Minibinder variants against a bacterial sigma-70 factor

A binder for this site on the bacterial DNA-directed RNA polymerase sigma-70 factor had two kinds of chemistry to satisfy. The target's helices presented hydrophobic side chains interspersed with acidic and basic ones, and covering nonpolar surface can be costly if nearby charges lose water without gaining a partner.

Target sequence: MKQAEFVNTILPFKDRLYRIAKRYLVSTDEANDAVQEVFLKLWKNKKSLKKYRSAEAFAITMTKNYCLDRLKSKQASNLKIVHSNYQNRDNLEAKIEADDGVALVFKIMDSLPEQQKIILQLRDVEQFEFAEIAKMIDSNETAVRVALSRARKKVRDQMVKQYNYGIQ

Starting binder, 85 residues: MTANEILRKIARRNIRRFIRKTLGSGGELSEEIVRRFYRILRRPLLFLVLVDSEDPDKAEEEFKKIFEEVFEKLYEELLEEYLSQ

Modelled complex:
């Protein structure tokens, strides 16, 4: 596929990819980076574009996967603040993160199933609507609500159990 | 201890430490620094709020009410303690 053919195939849906990335990542800069990375991947895999029934559907899937991976990285960074935020750390964040109760919450969250961790990040940190989360993870609102409820219950139950057991 | 009691215990000691440090260093409790402190404290504690699992937005509102209640009470207590020294 020549460069001109690739541009003509992909460029017509660039704005749609951007709108999708913007909803996942919110940041204009991150959304532009996401679209750029997807276009680079599409160019490297341009033979695969001709094999798919829709180049747009393929590009949308790549954009969604990139954005979900990006959000997973943000979640991991937040959960590992003590080890990975050394240069951006200040006394306020360090004091809160060192609190035994706070540290226990983060430890329990890290033990959750991966999908539950992602849903907690998307809802309770990034504040996406349930319908948006469902689309992001190829699920439905009912399943997202159930997964979030289970995740929050696990955190609460483990905090109560470990806090009471350890406080005698 | 219930989840709510654990939440209030952790919030209270962190808010107390924050206020004491700010007052002790002669700093001001500007709206900006309190808002930043709120955002940092919210992340781990939001999950301890006992609300209907179908409406997580209620958890945000309820945590804000708890934070403001605890913060205002502690600020009044610690300011009087600081000024009486």

All structures and binding outcomes here were computed predictions, and none was measured in an assay. Each candidate was compared with its parent, the best design up to that point.

R36I + V51I ranked far worse than the starting design. In the parent, Arg36 on binder helix 2 lay against target Leu92 and formed a salt bridge with target Glu93, while the binder's loop residue Val51 made no consistent contact. The candidate could not be placed reliably on the target, so the loss could not be traced to either replacement.

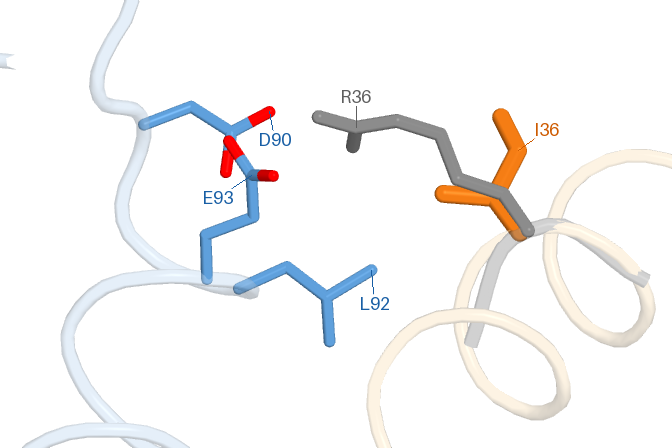
R36I overlaid on the parent's pose near target Asp90, Leu92 and Glu93, with the old side chain gray, the new one orange and target residues blue. These views use one predicted model apiece and draw its polar contacts as dashes; the description keeps to bonds found in a majority of the models.

L50D ranked better and became the parent. Leu50, in the loop after binder helix 2, had rested against target Arg156. Aspartate kept that contact and added a salt bridge. Pairing the arginine's positive charge probably explained the gain, which came despite a lost hydrogen bond from binder Arg42 to the backbone of target Asp124.

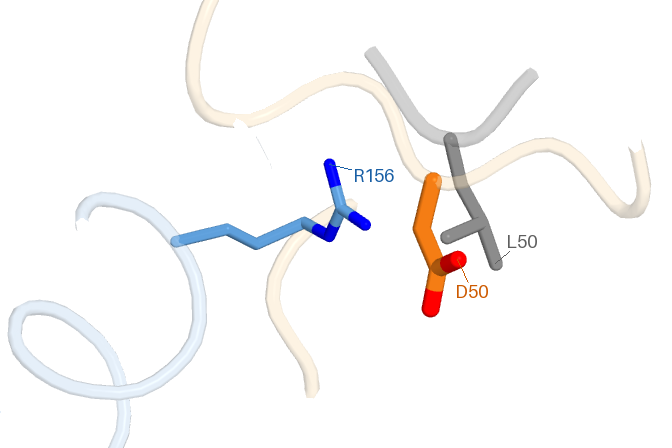
L50D beside target Arg156.

With L41I the ranking was essentially unchanged, and the parent was kept. Leu41 on binder helix 2 had packed against target Ile96, which isoleucine only grazed. Binder Arg42 regained its hydrogen bond, perhaps offsetting the looser fit.

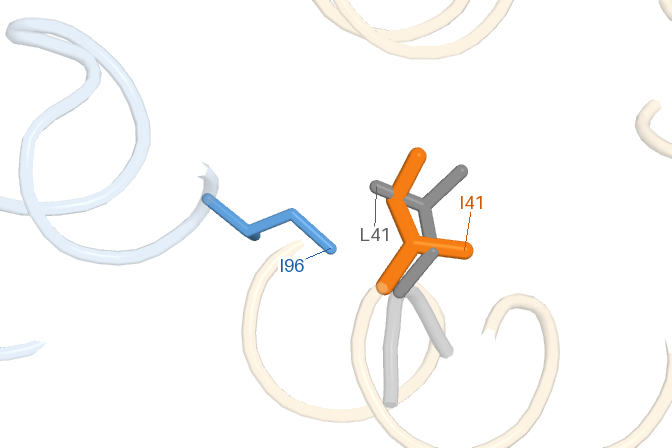
L41I beside target Ile96.

The candidate I6Y + R36K ranked worse. On binder helix 1, Ile6 had touched target Val160 and Tyr163, whereas the bulkier tyrosine met Met159 and Tyr163. Binder Arg36 paired with target Asp90 in this parent, but lysine found no lasting partner. Either the shifted packing or the missing salt bridge could have been responsible.

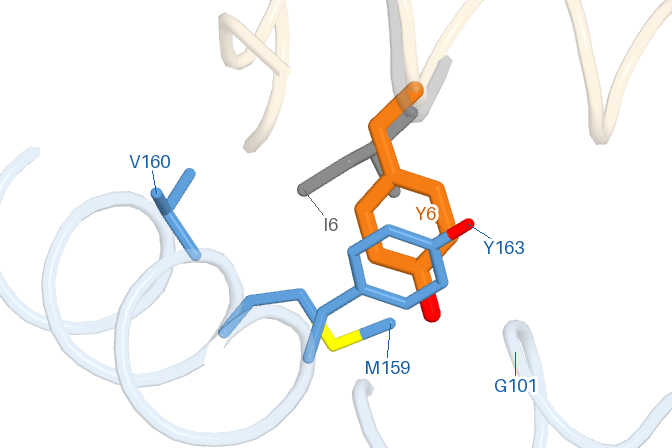
I6Y among target Gly101, Met159, Val160 and Tyr163.

F47Y + F63Q ranked better, and both replacements were carried forward. Phe47 on binder helix 2 had sat among target Val105, Met109, Leu120, Asp124 and Val155. Tyrosine retained much of this packing, exchanged Val105 for Arg152, and hydrogen-bonded to target Asp124 and, through its backbone, to target Arg156. On binder helix 3, Phe63 had made no stable contact, and glutamine just brushed Arg156. A hydroxyl plausibly suited the nearby carboxylate better than a bare ring did, although neither replacement was tested alone.

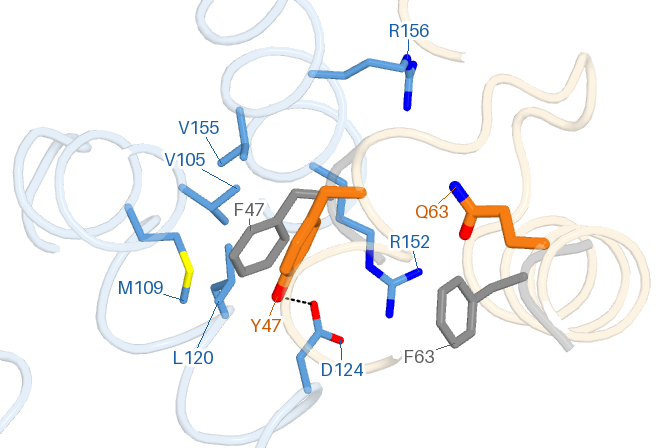
F47Y + F63Q with target residues including Met109, Leu120, Asp124, Arg152 and Arg156.

On its own, I40M ranked worse. Ile40 on binder helix 2 had fitted against target Leu92, Glu93 and Ile96, and methionine held none of these contacts. Binder Phe18 also lost touch with Leu92. The compact, branched isoleucine probably filled this patch better than a long, flexible chain.

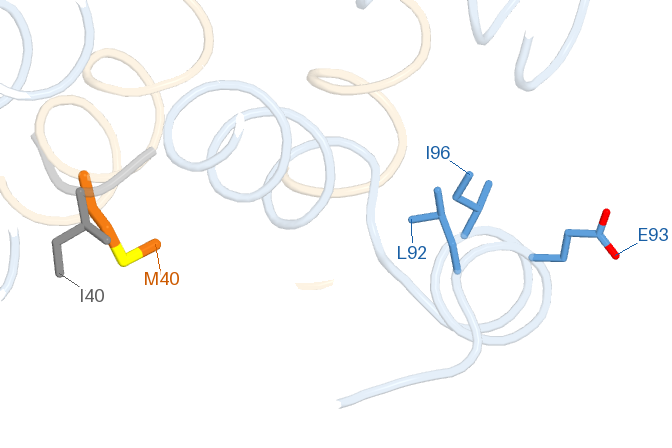
I40M near target Leu92, Glu93 and Ile96.

Y47A + D57E ranked better and replaced the parent. Binder Ala47 gave up target Met109, Leu120 and Asp124, but kept its contacts with Arg152 and Val155 and its backbone hydrogen bond to Arg156. On binder helix 3, Asp57 had formed salt bridges with target Arg123 and Arg145, while glutamate simply lay against Arg145. These local losses did not explain the improvement. Elsewhere, binder Ile33 reached target Leu92 and binder Arg43 hydrogen-bonded to the backbone of target Val125, suggesting that helix 2 had settled differently.

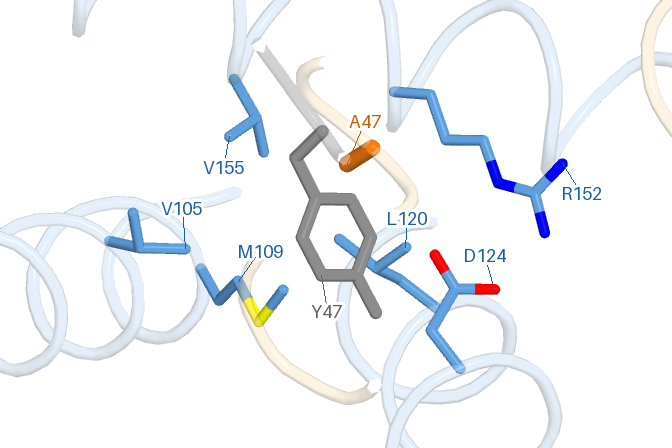
Y47A with target Val105, Met109, Leu120, Asp124, Arg152 and Val155.

L48R + P56S ranked far worse. Leu48 on binder helix 2 had contacted target Arg156 and Met159, and Pro56 on binder helix 3 had contacted target Arg145 and Val146. No dependable bound arrangement emerged for the candidate. A positive charge beside Arg156 may have been unfavorable, and so may the loss of proline's rigid, nonpolar ring.

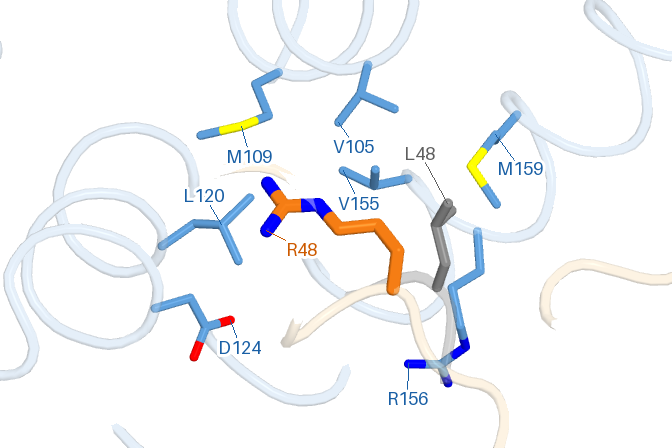
L48R with target residues including Val155, Arg156 and Met159.

P44F + L48Q also ranked far worse than the parent. Pro44 on binder helix 2 had nestled against target Val102, Val105 and Phe106. Phenylalanine lost Val105 and extended to target Glu93, Ile96 and Glu97, while binder Gln48 touched Val105 instead of target Arg156 and Met159. The large ring may have displaced the helix, or the polar amide may have been a poor substitute for leucine.

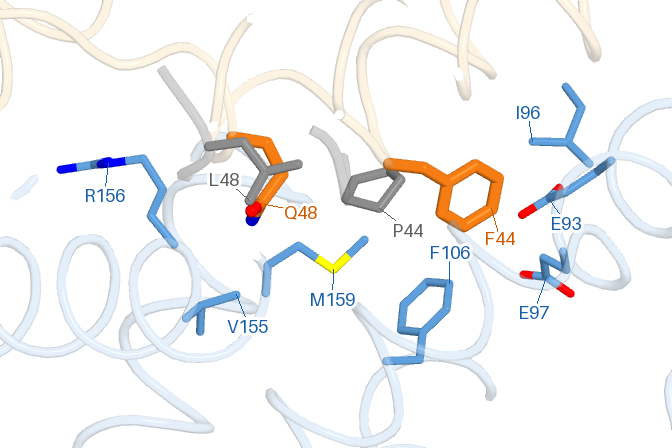
P44F + L48Q with target residues including Ile96, Phe106, Arg156 and Met159.

For A47G + L48F, the ranking was far worse. Binder Gly47 preserved the backbone hydrogen bond but had no side chain to meet target Arg152 and Val155. Binder Phe48 kept leucine's partners and added target Val105, which binder Pro44 lost. Glycine's tendency to loosen helices and crowding by the ring were both plausible causes.

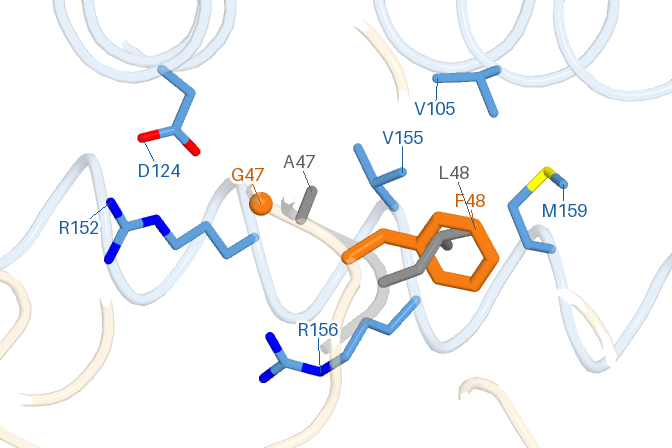
A47G + L48F with target residues including Val105, Arg152, Val155 and Met159.

The pair I6Y + L46K ranked far worse. Binder Ile6 had covered target Met159, Val160 and Tyr163, and Leu46 on binder helix 2 had leaned on target Arg152. The candidate's placement was too uncertain to assign new contacts. Tyrosine might have been too bulky, and lysine might have been repelled by the arginine.

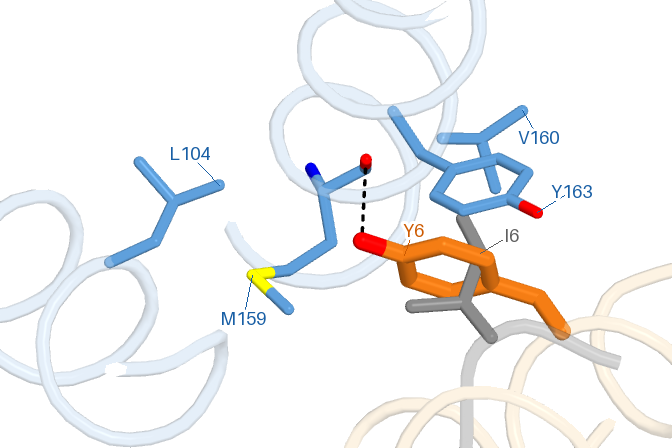
I6Y near target Leu104, Met159, Val160 and Tyr163.

N14L + R36I ranked about level with the parent and was not kept. Asn14 on binder helix 1 had hydrogen-bonded to target Asp99, whereas leucine made only packing contacts, with Asp99 and Ile96. Binder Ile36 touched target Arg89 in place of Asp90 and Leu92. New packing may have balanced the lost polar contacts, and arginine was evidently dispensable in this combination.

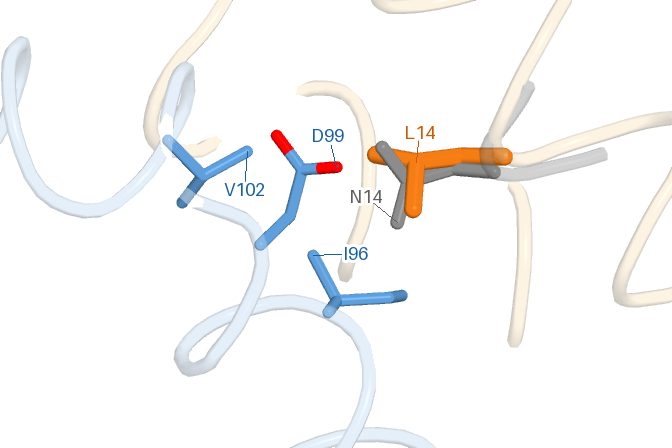
N14L near target Ile96, Asp99 and Val102.

L46A + E57Y left the ranking much the same, so the parent stayed. Binder position 46 switched from target Arg152 to Asp124. Binder Tyr57 still lay against target Arg145 and added a hydrogen bond to Thr142, but binder Arg17 and Gln63 lost their hydrogen bonds to the target. The gains and losses appeared to cancel.

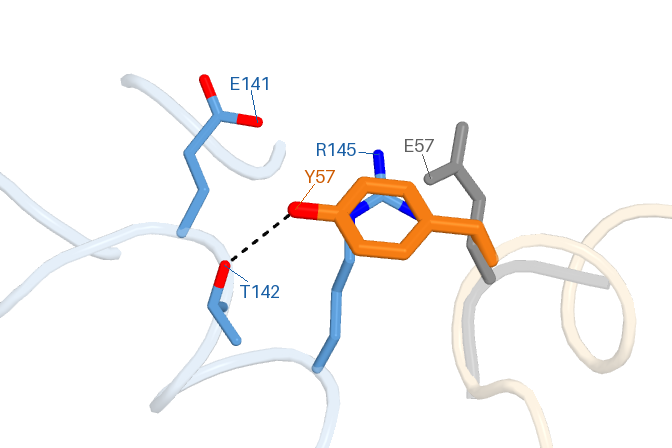
E57Y near target Glu141, Thr142 and Arg145.

With L7V + R36K, the design ranked worse. Neither leucine nor valine at position 7 of binder helix 1 engaged the target consistently. Binder Lys36 stayed against target Leu92 but lacked arginine's salt bridge to Asp90. Charge alone apparently did not secure that pairing, though valine could also have weakened the binder's own helix.

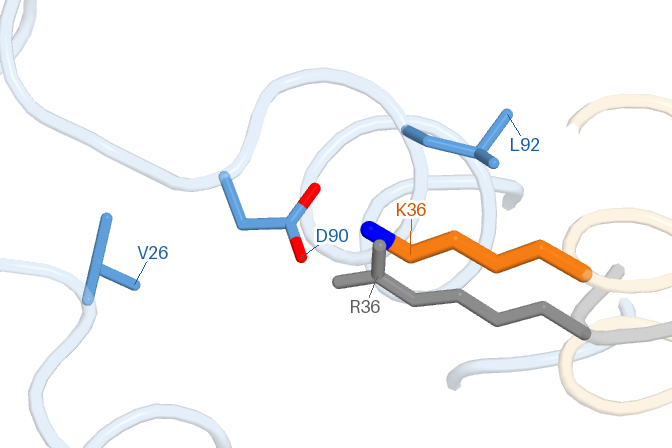
R36K near target Val26, Asp90 and Leu92.

R39F made no appreciable difference to the ranking and was not adopted. Arg39 on binder helix 2 had hydrogen-bonded through its backbone to target Gln127, which phenylalanine only skimmed. That contact seemed to contribute little.

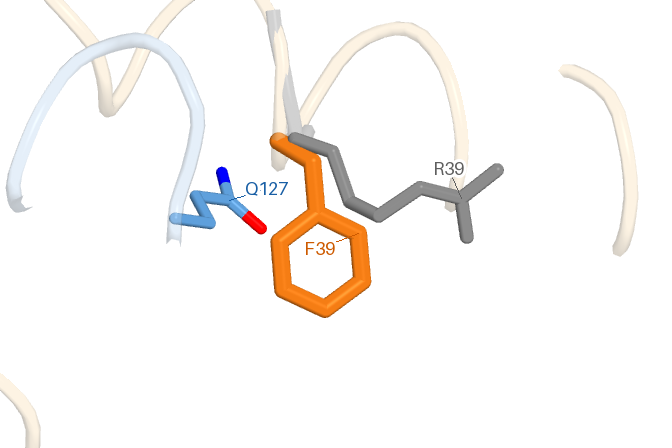
R39F beside target Gln127.

The best design overall carried F47A + L50D + D57E + F63Q relative to the start. It ranked far better than the starting design, and its interface was predicted with confidence.

Final sequence: MTANEILRKIARRNIRRFIRKTLGSGGELSEEIVRRFYRILRRPLLALVDVDSEDPEKAEEEQKKIFEEVFEKLYEELLEEYLSQ

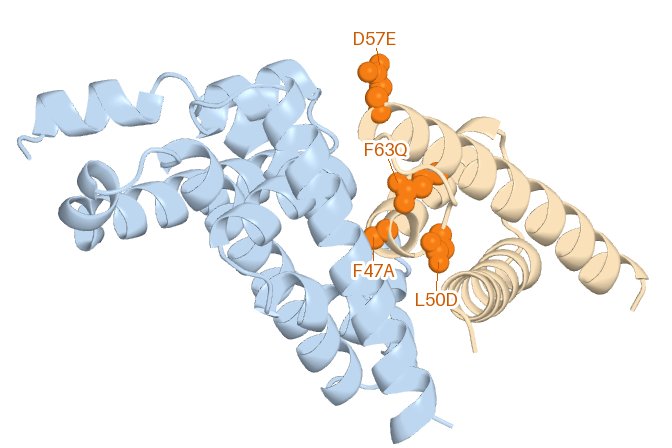
The whole final complex, with the target pale blue, the binder pale orange and side chains that differ from the start as orange spheres.

The predictions favored a binder whose helix 2 carried the interface with closely fitting nonpolar side chains. These were Ile40, alongside Phe37, against target Leu92 and Ile96; Pro44 against target Val102, Val105 and Phe106; a small Ala47 against target Arg152 and Val155; and Leu48 against target Arg156 and Met159. Binder Ile6 extended the packing to target Val160 and Tyr163. Around this core, the models favored complementary charge, most clearly binder Asp50 with target Arg156 and less certainly binder Arg36 with target Asp90. On helix 3, the binder's Glu57 and Gln63 met target Arg145 and Arg152, respectively. Binder positions 14, 39, 41 and 57 tolerated the replacements tried, as did position 46 with alanine.

The predictions argued against methionine at binder position 40. They also disfavored candidates with arginine, glutamine or phenylalanine at 48, tyrosine at 6, lysine at 36 or 46, phenylalanine at 44, or glycine at 47, although each of these was seen only alongside another replacement.